Q: The target is alpha-ribazole phosphatase from Clostridiaceae: MTRFYFVRHGTTDSNVKGIYYGRTDSALNGRGILQAKDLCQTFSLVDFDEIYTSPMKRCRDTVEIITTKKEIRVEEKLVEMDFGLWEGMHYTECMKIYPKEYENWCSDYKKYTPPNGEKYTDFYDRIYHFYHNVLKELQGNILIVSHKGVLQLLISLLLNEDDSLFWNFDFMPGKYSILEKELNHCTVKNLNI

The starting minibinder is: MTEEEAEALAVKTVKRMTGRPEEPTVEDTHLPETENGEFFFHLVDGSLIRVRVATGEVTPILI

Predicted starting complex, target first:
Amino acid sequence: MTRFYFVRHGTTDSNVKGIYYGRTDSALNGRGILQAKDLCQTFSLVDFDEIYTSPMKRCRDTVEIITTKKEIRVEEKLVEMDFGLWEGMHYTECMKIYPKEYENWCSDYKKYTPPNGEKYTDFYDRIYHFYHNVLKELQGNILIVSHKGVLQLLISLLLNEDDSLFWNFDFMPGKYSILEKELNHCTVKNLNI
Amino acid sequence: MTEEEAEALAVKTVKRMTGRPEEPTVEDTHLPETENGEFFFHLVDGSLIRVRVATGEVTPILI
Repeated sequence: MTRFYFVRHGTTDSNVKGIYYGRTDSALNGRGILQAKDLCQTFSLVDFDEIYTSPMKRCRDTVEIITTKKEIRVEEKLVEMDFGLWEGMHYTECMKIYPKEYENWCSDYKKYTPPNGEKYTDFYDRIYHFYHNVLKELQGNILIVSHKGVLQLLISLLLNEDDSLFWNFDFMPGKYSILEKELNHCTVKNLNI
Repeated sequence: MTEEEAEALAVKTVKRMTGRPEEPTVEDTHLPETENGEFFFHLVDGSLIRVRVATGEVTPILI
């Protein structure tokens, strides 16, 4: 029996609707700190066997507030997608400045890459390697603190071993979700609570 | 198609994709300045949805 606790980091001031925000390394804002403190209270009776976090500051801040456990594993594969030159840019500015590139992106983000950004296939491959070599072997209560896109791919991998369910799940800042795995079967118990 | 029709299509598509029983809430709408027109809908959950006016094609945008 494995129980995954998926947490999207708390809110930052860089979390602005319509702005590409992947590798920009912002700290939690006041709301994000309160979100992490609420999670700390909620998890006060949960004994985590393993804790993994994205190395990005917003995730490290979140996990360090959630728990005082000594063994927090920083996992480079859990960083958000790199949007390259679109980092900090509103999608309407992307359309204005990079019209052809943005249209291609909207039509097929698996084929087209933001200028100087990360290929979707590279994003997929690093998260798949973490899933296959780490998550599949874990037992007990597991905390994963990461980003929206990473968690969307991880839940799809746990449920279907591919990215086909990527768009079927959402992850809200400062919320947690629970998945349970027995043998080859994974169940979503809670989403964004 | 009208903005209301495009919004309804975006909401229906997101609801079908996610399987949620409740209606997704649209927070904001953007209309690019093009005659062939498309709508971009921001949902409260942070999703960005494109609807092409001419075809009714609905596309979730990775953001």

A: All structures and outcomes here are computed, and none has been confirmed by experiment.

Q: What does p.Asp45His/p.Arg50Trp do to the binder?

A: It is predicted to be very harmful. In the template, the best design so far, strand residue Arg50 forms a salt bridge with target Glu103 and touches Cys106. Tryptophan cannot supply that charge, which may outweigh removing loop residue Asp45's negative charge near target Asp170. The variant has no reliable pose.

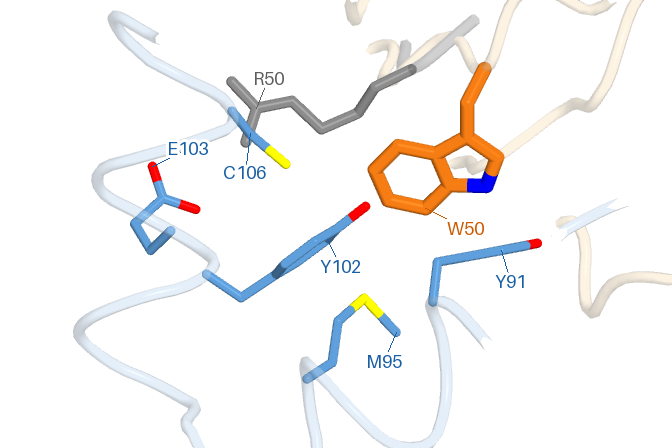
Position 50 with p.Arg50Trp overlaid near Glu103 and Cys106, with the old side chain gray, the new orange and target residues blue. Each close-up shows one of several predicted models, with close polar atoms joined by dashes; the text follows the consensus of the predictions, so the two can differ.

Q: What about p.Phe40Ile/p.Thr59Met/p.Ile61Lys?

A: The calculation strongly disfavors it. Binder Phe40, on a strand, lies against target Tyr91 and Met95, while Ile61 meets Cys106 and Thr59 grazes it. Losing a ring and adding charge may spoil this nonpolar packing, but the new placement is uncertain.

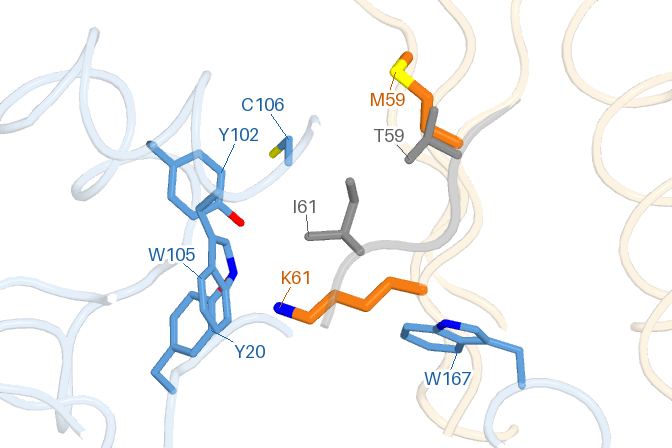
Mutations p.Ile61Lys/p.Thr59Met overlaid near target Trp105, Cys106 and Trp167.

Q: And p.Asp45Pro/p.Arg50Ile/p.Leu62Tyr?

A: Binding is predicted to weaken greatly, with no dependable pose. The Arg50 charge goes again, and tyrosine may be too bulky where Leu62, in the binder's tail, nestles among target Met81, Trp105, Tyr109, Phe166 and Trp167.

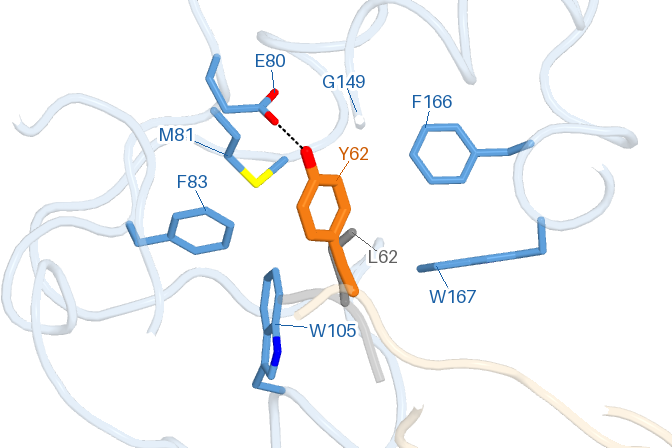
Mutation p.Leu62Tyr beside target Met81, Trp105, Phe166 and Trp167.

Q: How does p.His30Glu/p.Leu62Pro fare?

A: It is heavily disfavored. Strand residue His30 rests on target Tyr91 and Thr92, a surface that may suit a carboxylate poorly, while proline shortens the side chain at 62. The model cannot place this variant confidently, and either mutation could be responsible.

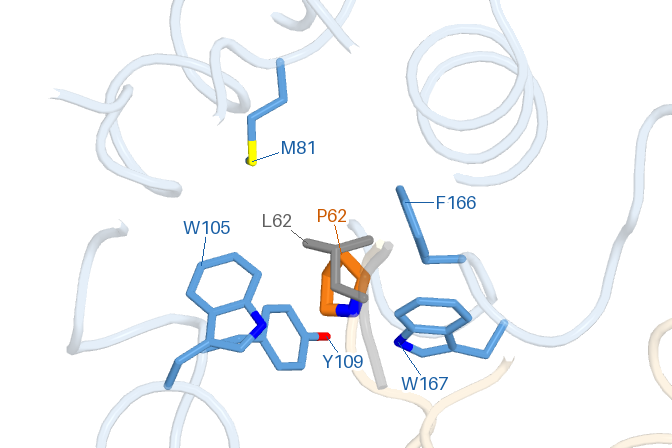
Mutation p.Leu62Pro beside target Trp105, Tyr109 and Trp167.

Q: What comes of p.Glu27Gln/p.Asp45Tyr/p.Ile63Asp?

A: The prediction is much weaker binding, without a trustworthy pose. Glutamine lacks the charge for binder Glu27's salt bridge to target Lys17. Aspartate replaces the terminal Ile63, whose hydrocarbon fits against target Gly18, Ile19, Tyr20 and Tyr91. Both changes plausibly hurt.

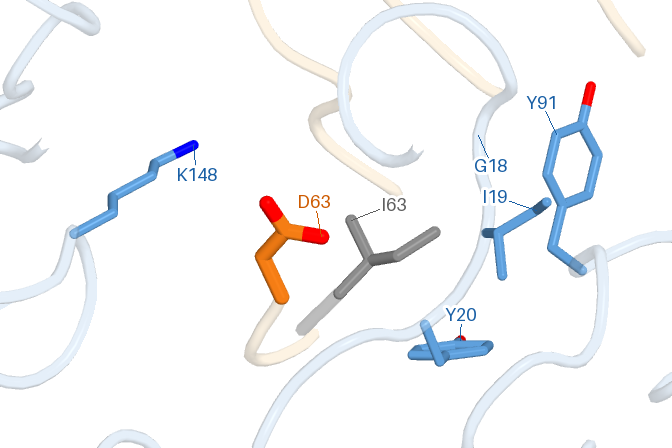
Mutation p.Ile63Asp beside target Gly18, Ile19, Tyr20 and Tyr91.

Q: What about p.His30Tyr/p.Phe40Leu?

A: This pair is predicted to be harmful. Binder Leu40 keeps phenylalanine's contacts with target Tyr91 and Met95, but Tyr30 leaves Tyr91 and Thr92 and only brushes Met95, perhaps because its ring is too large. Binder Arg50 trades its Glu103 salt bridge for a hydrogen bond to the Cys106 backbone.

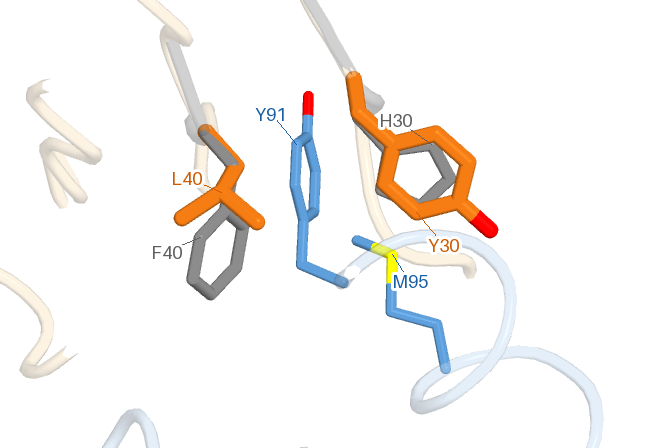
Mutations p.His30Tyr/p.Phe40Leu near target Tyr91 and Met95, with the old binder overlaid.

Q: And p.Pro60Ala/p.Ile63Glu?

A: It is predicted to weaken binding sharply, and no convincing pose emerges. Alanine offers less surface than binder Pro60, which lies on target Trp167 from a strand. Position 63 again exchanges a nonpolar side chain for an acid, probably a poor partner for the target's tyrosines.

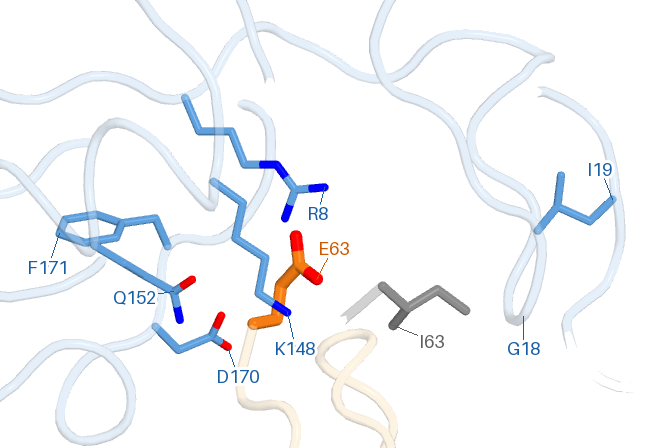
Mutation p.Ile63Glu overlaid near target Gly18, Ile19, Lys148 and Asp170.

Q: What does p.His30Val/p.Leu62Pro do?

A: The calculation strongly favors it, and it becomes the template. Binder Val30 packs against target Tyr91. Pro62 gives up Met81 and Phe166 but retains Trp105, Tyr109, Trp167 and the backbone hydrogen bonds to Tyr20 and Trp105. In the binder's helix, Met17 gains a backbone hydrogen bond with target Asp170 and Thr18 reaches Asp170 and Met172, although Arg20's salt bridge to Asp170 disappears.

Only position 30 separates this from p.His30Glu/p.Leu62Pro, so valine is preferred to glutamate there, presumably for being compact and nonpolar. Proline's own contribution is unresolved.

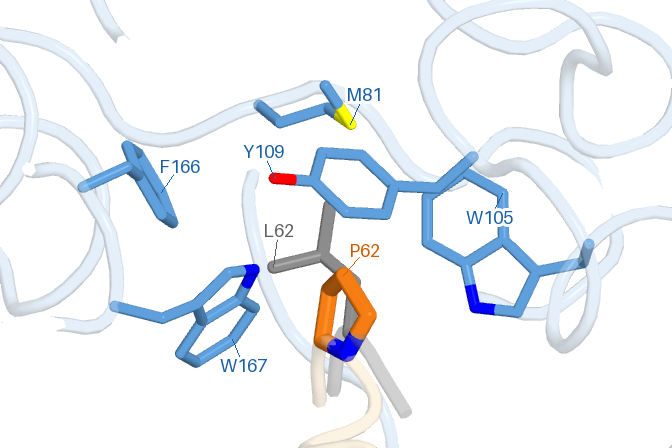
Mutation p.Leu62Pro among target Met81, Trp105, Tyr109, Phe166 and Trp167.

Q: How does p.Met1Pro/p.Asp28Glu/p.Pro32Trp fare?

A: It is predicted to be very harmful. Strand residue Trp32 reaches target Met95, Pro99, Tyr102 and Glu103, where proline had no steady contact. Glu28 only skims the His90 region, much as aspartate did, and position 1 has no lasting contact either way. However, the binder shifts, and Met17 and Thr18 lose their new contacts with target Asp170 and Met172, which may explain the result.

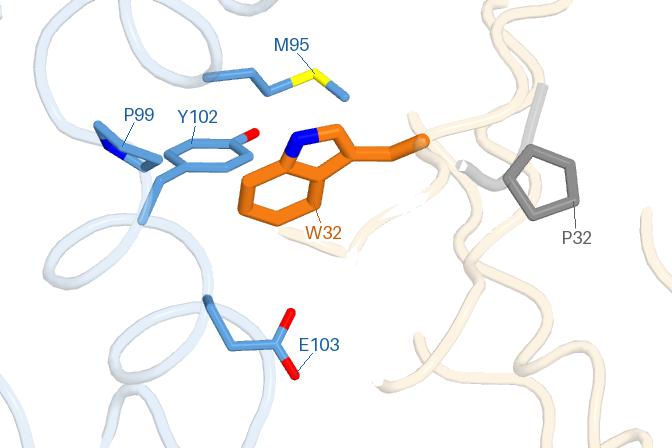
Mutation p.Pro32Trp near target Met95, Pro99, Tyr102 and Glu103, with the old binder overlaid.

Q: What about p.Asp28Tyr/p.His42Ala/p.Leu48His?

A: This is strongly disfavored, leaving the pose uncertain. Binder strand residues His42 and Leu48 both touch target Tyr91, and His42 also meets Gly18. Shrinking one and making the other polar may loosen that packing, while Tyr28 adds bulk at a marginal contact.

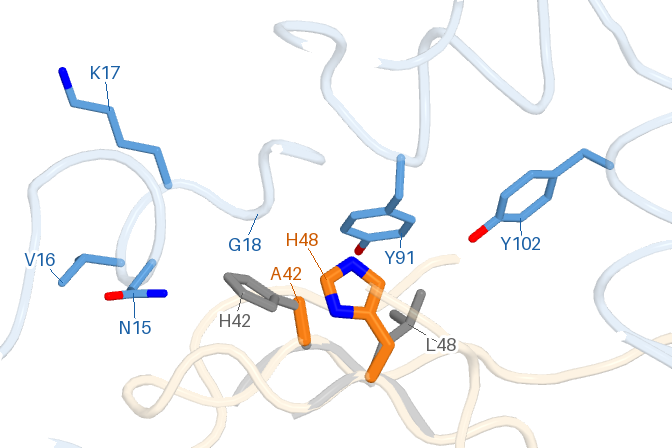
Mutations p.His42Ala/p.Leu48His overlaid near target Lys17, Gly18 and Tyr91.

Q: And p.Thr18Asp/p.Ser47Phe/p.Pro62Asp?

A: Much weaker binding is predicted, with no settled pose. Binder Thr18 touches target Asp170, which could repel an aspartate. Asp62 would bring charge among the target's aromatic rings, and Phe47 puts a large ring where serine grazes target Lys148 and Asp170.

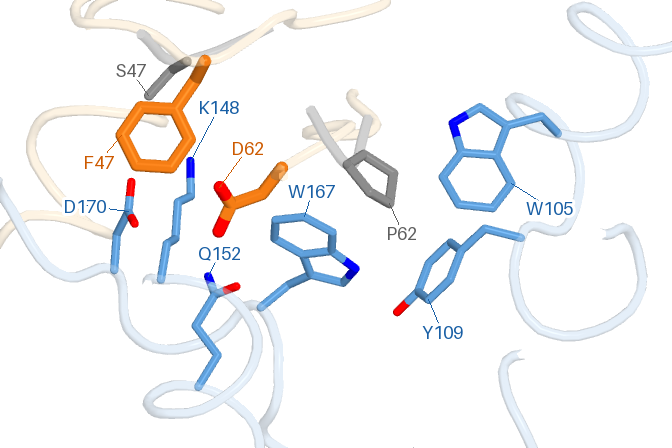
Mutations p.Pro62Asp/p.Ser47Phe overlaid near target Trp105, Lys148, Trp167 and Asp170.

Q: What comes of p.Gly19Glu/p.Pro62Gly?

A: The pair is predicted to be very harmful and cannot be placed reliably. Glycine at 62 removes the ring that meets target Trp105, Tyr109 and Trp167, and probably loosens the tail. Binder Gly19 hardly reaches target Leu191, so its contacts explain little.

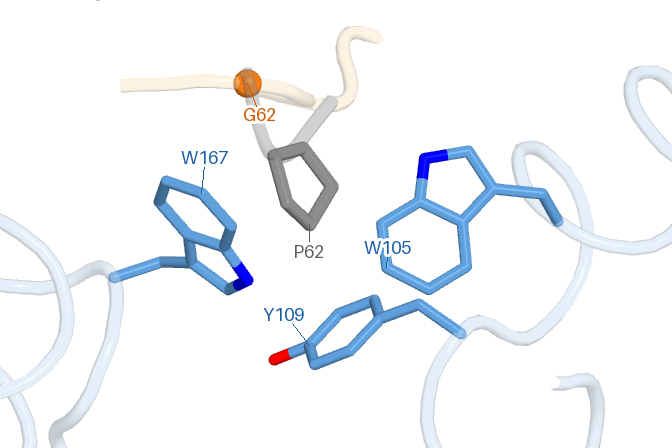
Mutation p.Pro62Gly overlaid near target Trp105, Tyr109 and Trp167.

Q: What does p.Asp28Glu/p.Phe40Arg/p.Arg50Tyr do?

A: The calculation heavily disfavors it and gives no credible pose. In this template, binder Phe40 lies on target Met95 and Cys106, and Arg50 also touches Cys106. Arginine at 40 may suit that nonpolar patch badly, though the three effects cannot be separated.

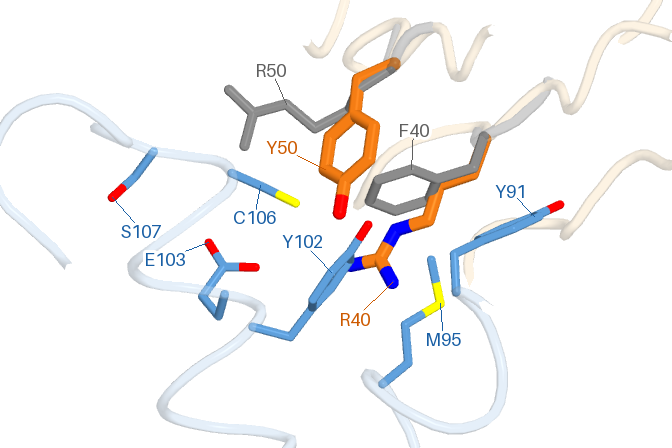
Mutations p.Arg50Tyr/p.Phe40Arg overlaid near target Met95, Glu103 and Cys106.

Q: And p.Val30Glu/p.Leu48Val?

A: It is predicted to weaken binding greatly, with the placement in doubt. Both original side chains lean on target Tyr91. One becomes charged, echoing the earlier glutamate at 30, and the other may now be too short.

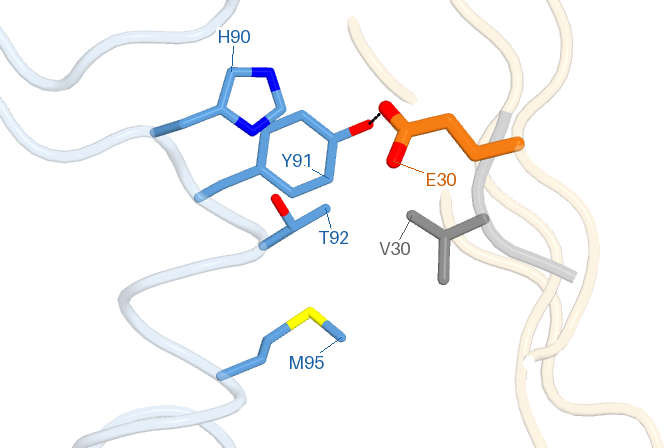
Mutation p.Val30Glu beside target His90, Tyr91, Thr92 and Met95.

Q: How does p.Thr18Ser/p.Glu38Asp/p.Ile63Pro fare?

A: It is strongly disfavored, and no firm pose results. Serine drops a methyl group from binder Thr18, which meets target Met172, and Asp38 keeps the negative charge that lay near target Glu103. Proline may fail to reproduce Ile63's fit against target Gly18, Tyr20 and Tyr91.

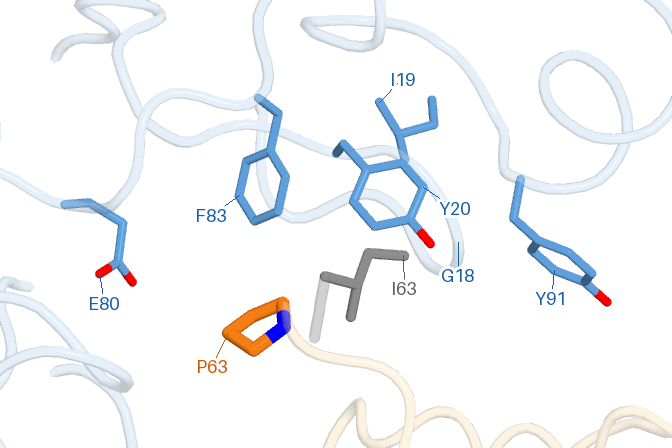
Mutation p.Ile63Pro beside target Gly18, Ile19, Tyr20 and Tyr91.

Q: What about p.Asp28Glu/p.Pro32Trp/p.His42Phe?

A: It is predicted to be very helpful and becomes the template. Binder Glu28, longer than aspartate, hydrogen-bonds to target His90 and Tyr91, while Trp32 covers Met95, Pro99, Tyr102 and Glu103. Binder Glu27 forms a salt bridge with target Lys17, and Glu38 no longer sits near the like-charged Glu103. Phe42 loses histidine's contacts with Gly18 and Tyr91 and makes no steady new ones.

The same mutations at 28 and 32 were disfavored alongside p.Met1Pro, so the difference lies in keeping Met1, adding Phe42, or both. Neither has steady target contacts, suggesting an indirect effect on the fold or pose.

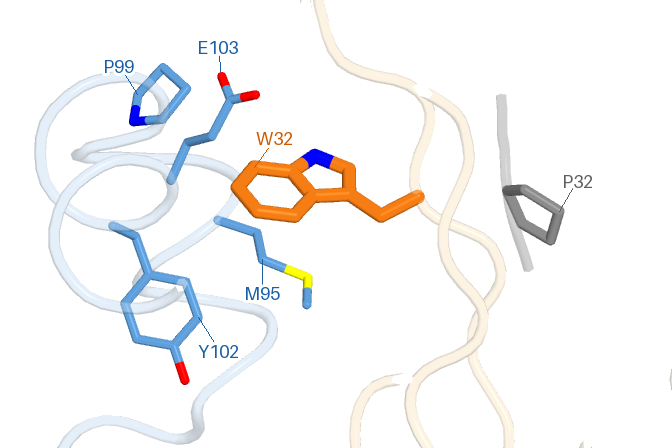
Mutation p.Pro32Trp beside target Met95, Pro99, Tyr102 and Glu103, with the old binder overlaid.

Q: Which design is best overall?

A: The one carrying p.Asp28Glu/p.His30Val/p.Pro32Trp/p.His42Phe/p.Leu62Pro, which has a confidently modelled interface and is predicted to bind far better than the start.

Its sequence is: MTEEEAEALAVKTVKRMTGRPEEPTVEETVLWETENGEFFFFLVDGSLIRVRVATGEVTPIPI

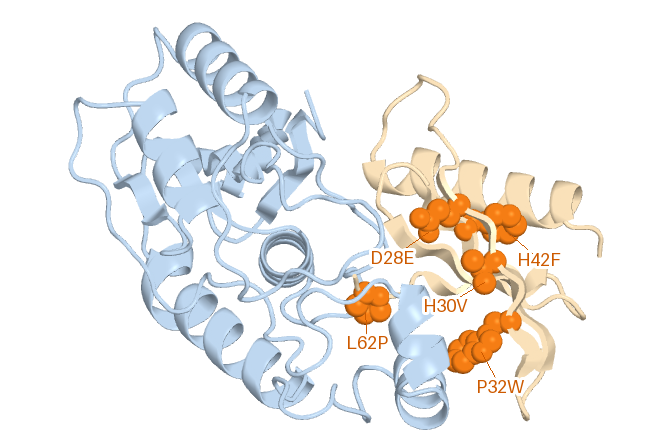
The final complex, with the target pale blue, the binder pale orange and side chains that differ from the start as orange spheres.

Q: What does this target want from a binder?

A: The predictions favor nonpolar packing edged by polar contacts. In the binder's tail, Pro60 and Pro62 meet target Trp167, with Pro62 also on Trp105 and Tyr109; Ile61 meets Cys106, and Ile63 meets Tyr20 and Tyr91. On the strands, compact Val30 and Leu48 cover target Tyr91, while aromatic Trp32 and Phe41 cover the Met95 region. From the helix, Met17 packs against target Trp167 and Phe169, and Thr18 against Met172.

The favored design's polar side chains pair binder Glu27 with target Lys17, Glu28 with His90 and Tyr91, Thr34 and Asn36 with Glu103, and Ser47 with Lys148 and Asp170.

The predictions argue against glutamate at 30 and, less directly because mutations came in groups, against charge at 40 or 61 to 63 and smaller side chains at 48 or 60. They also favor preserving the helix's contacts, since added packing elsewhere does not make up for a shifted pose that loses them.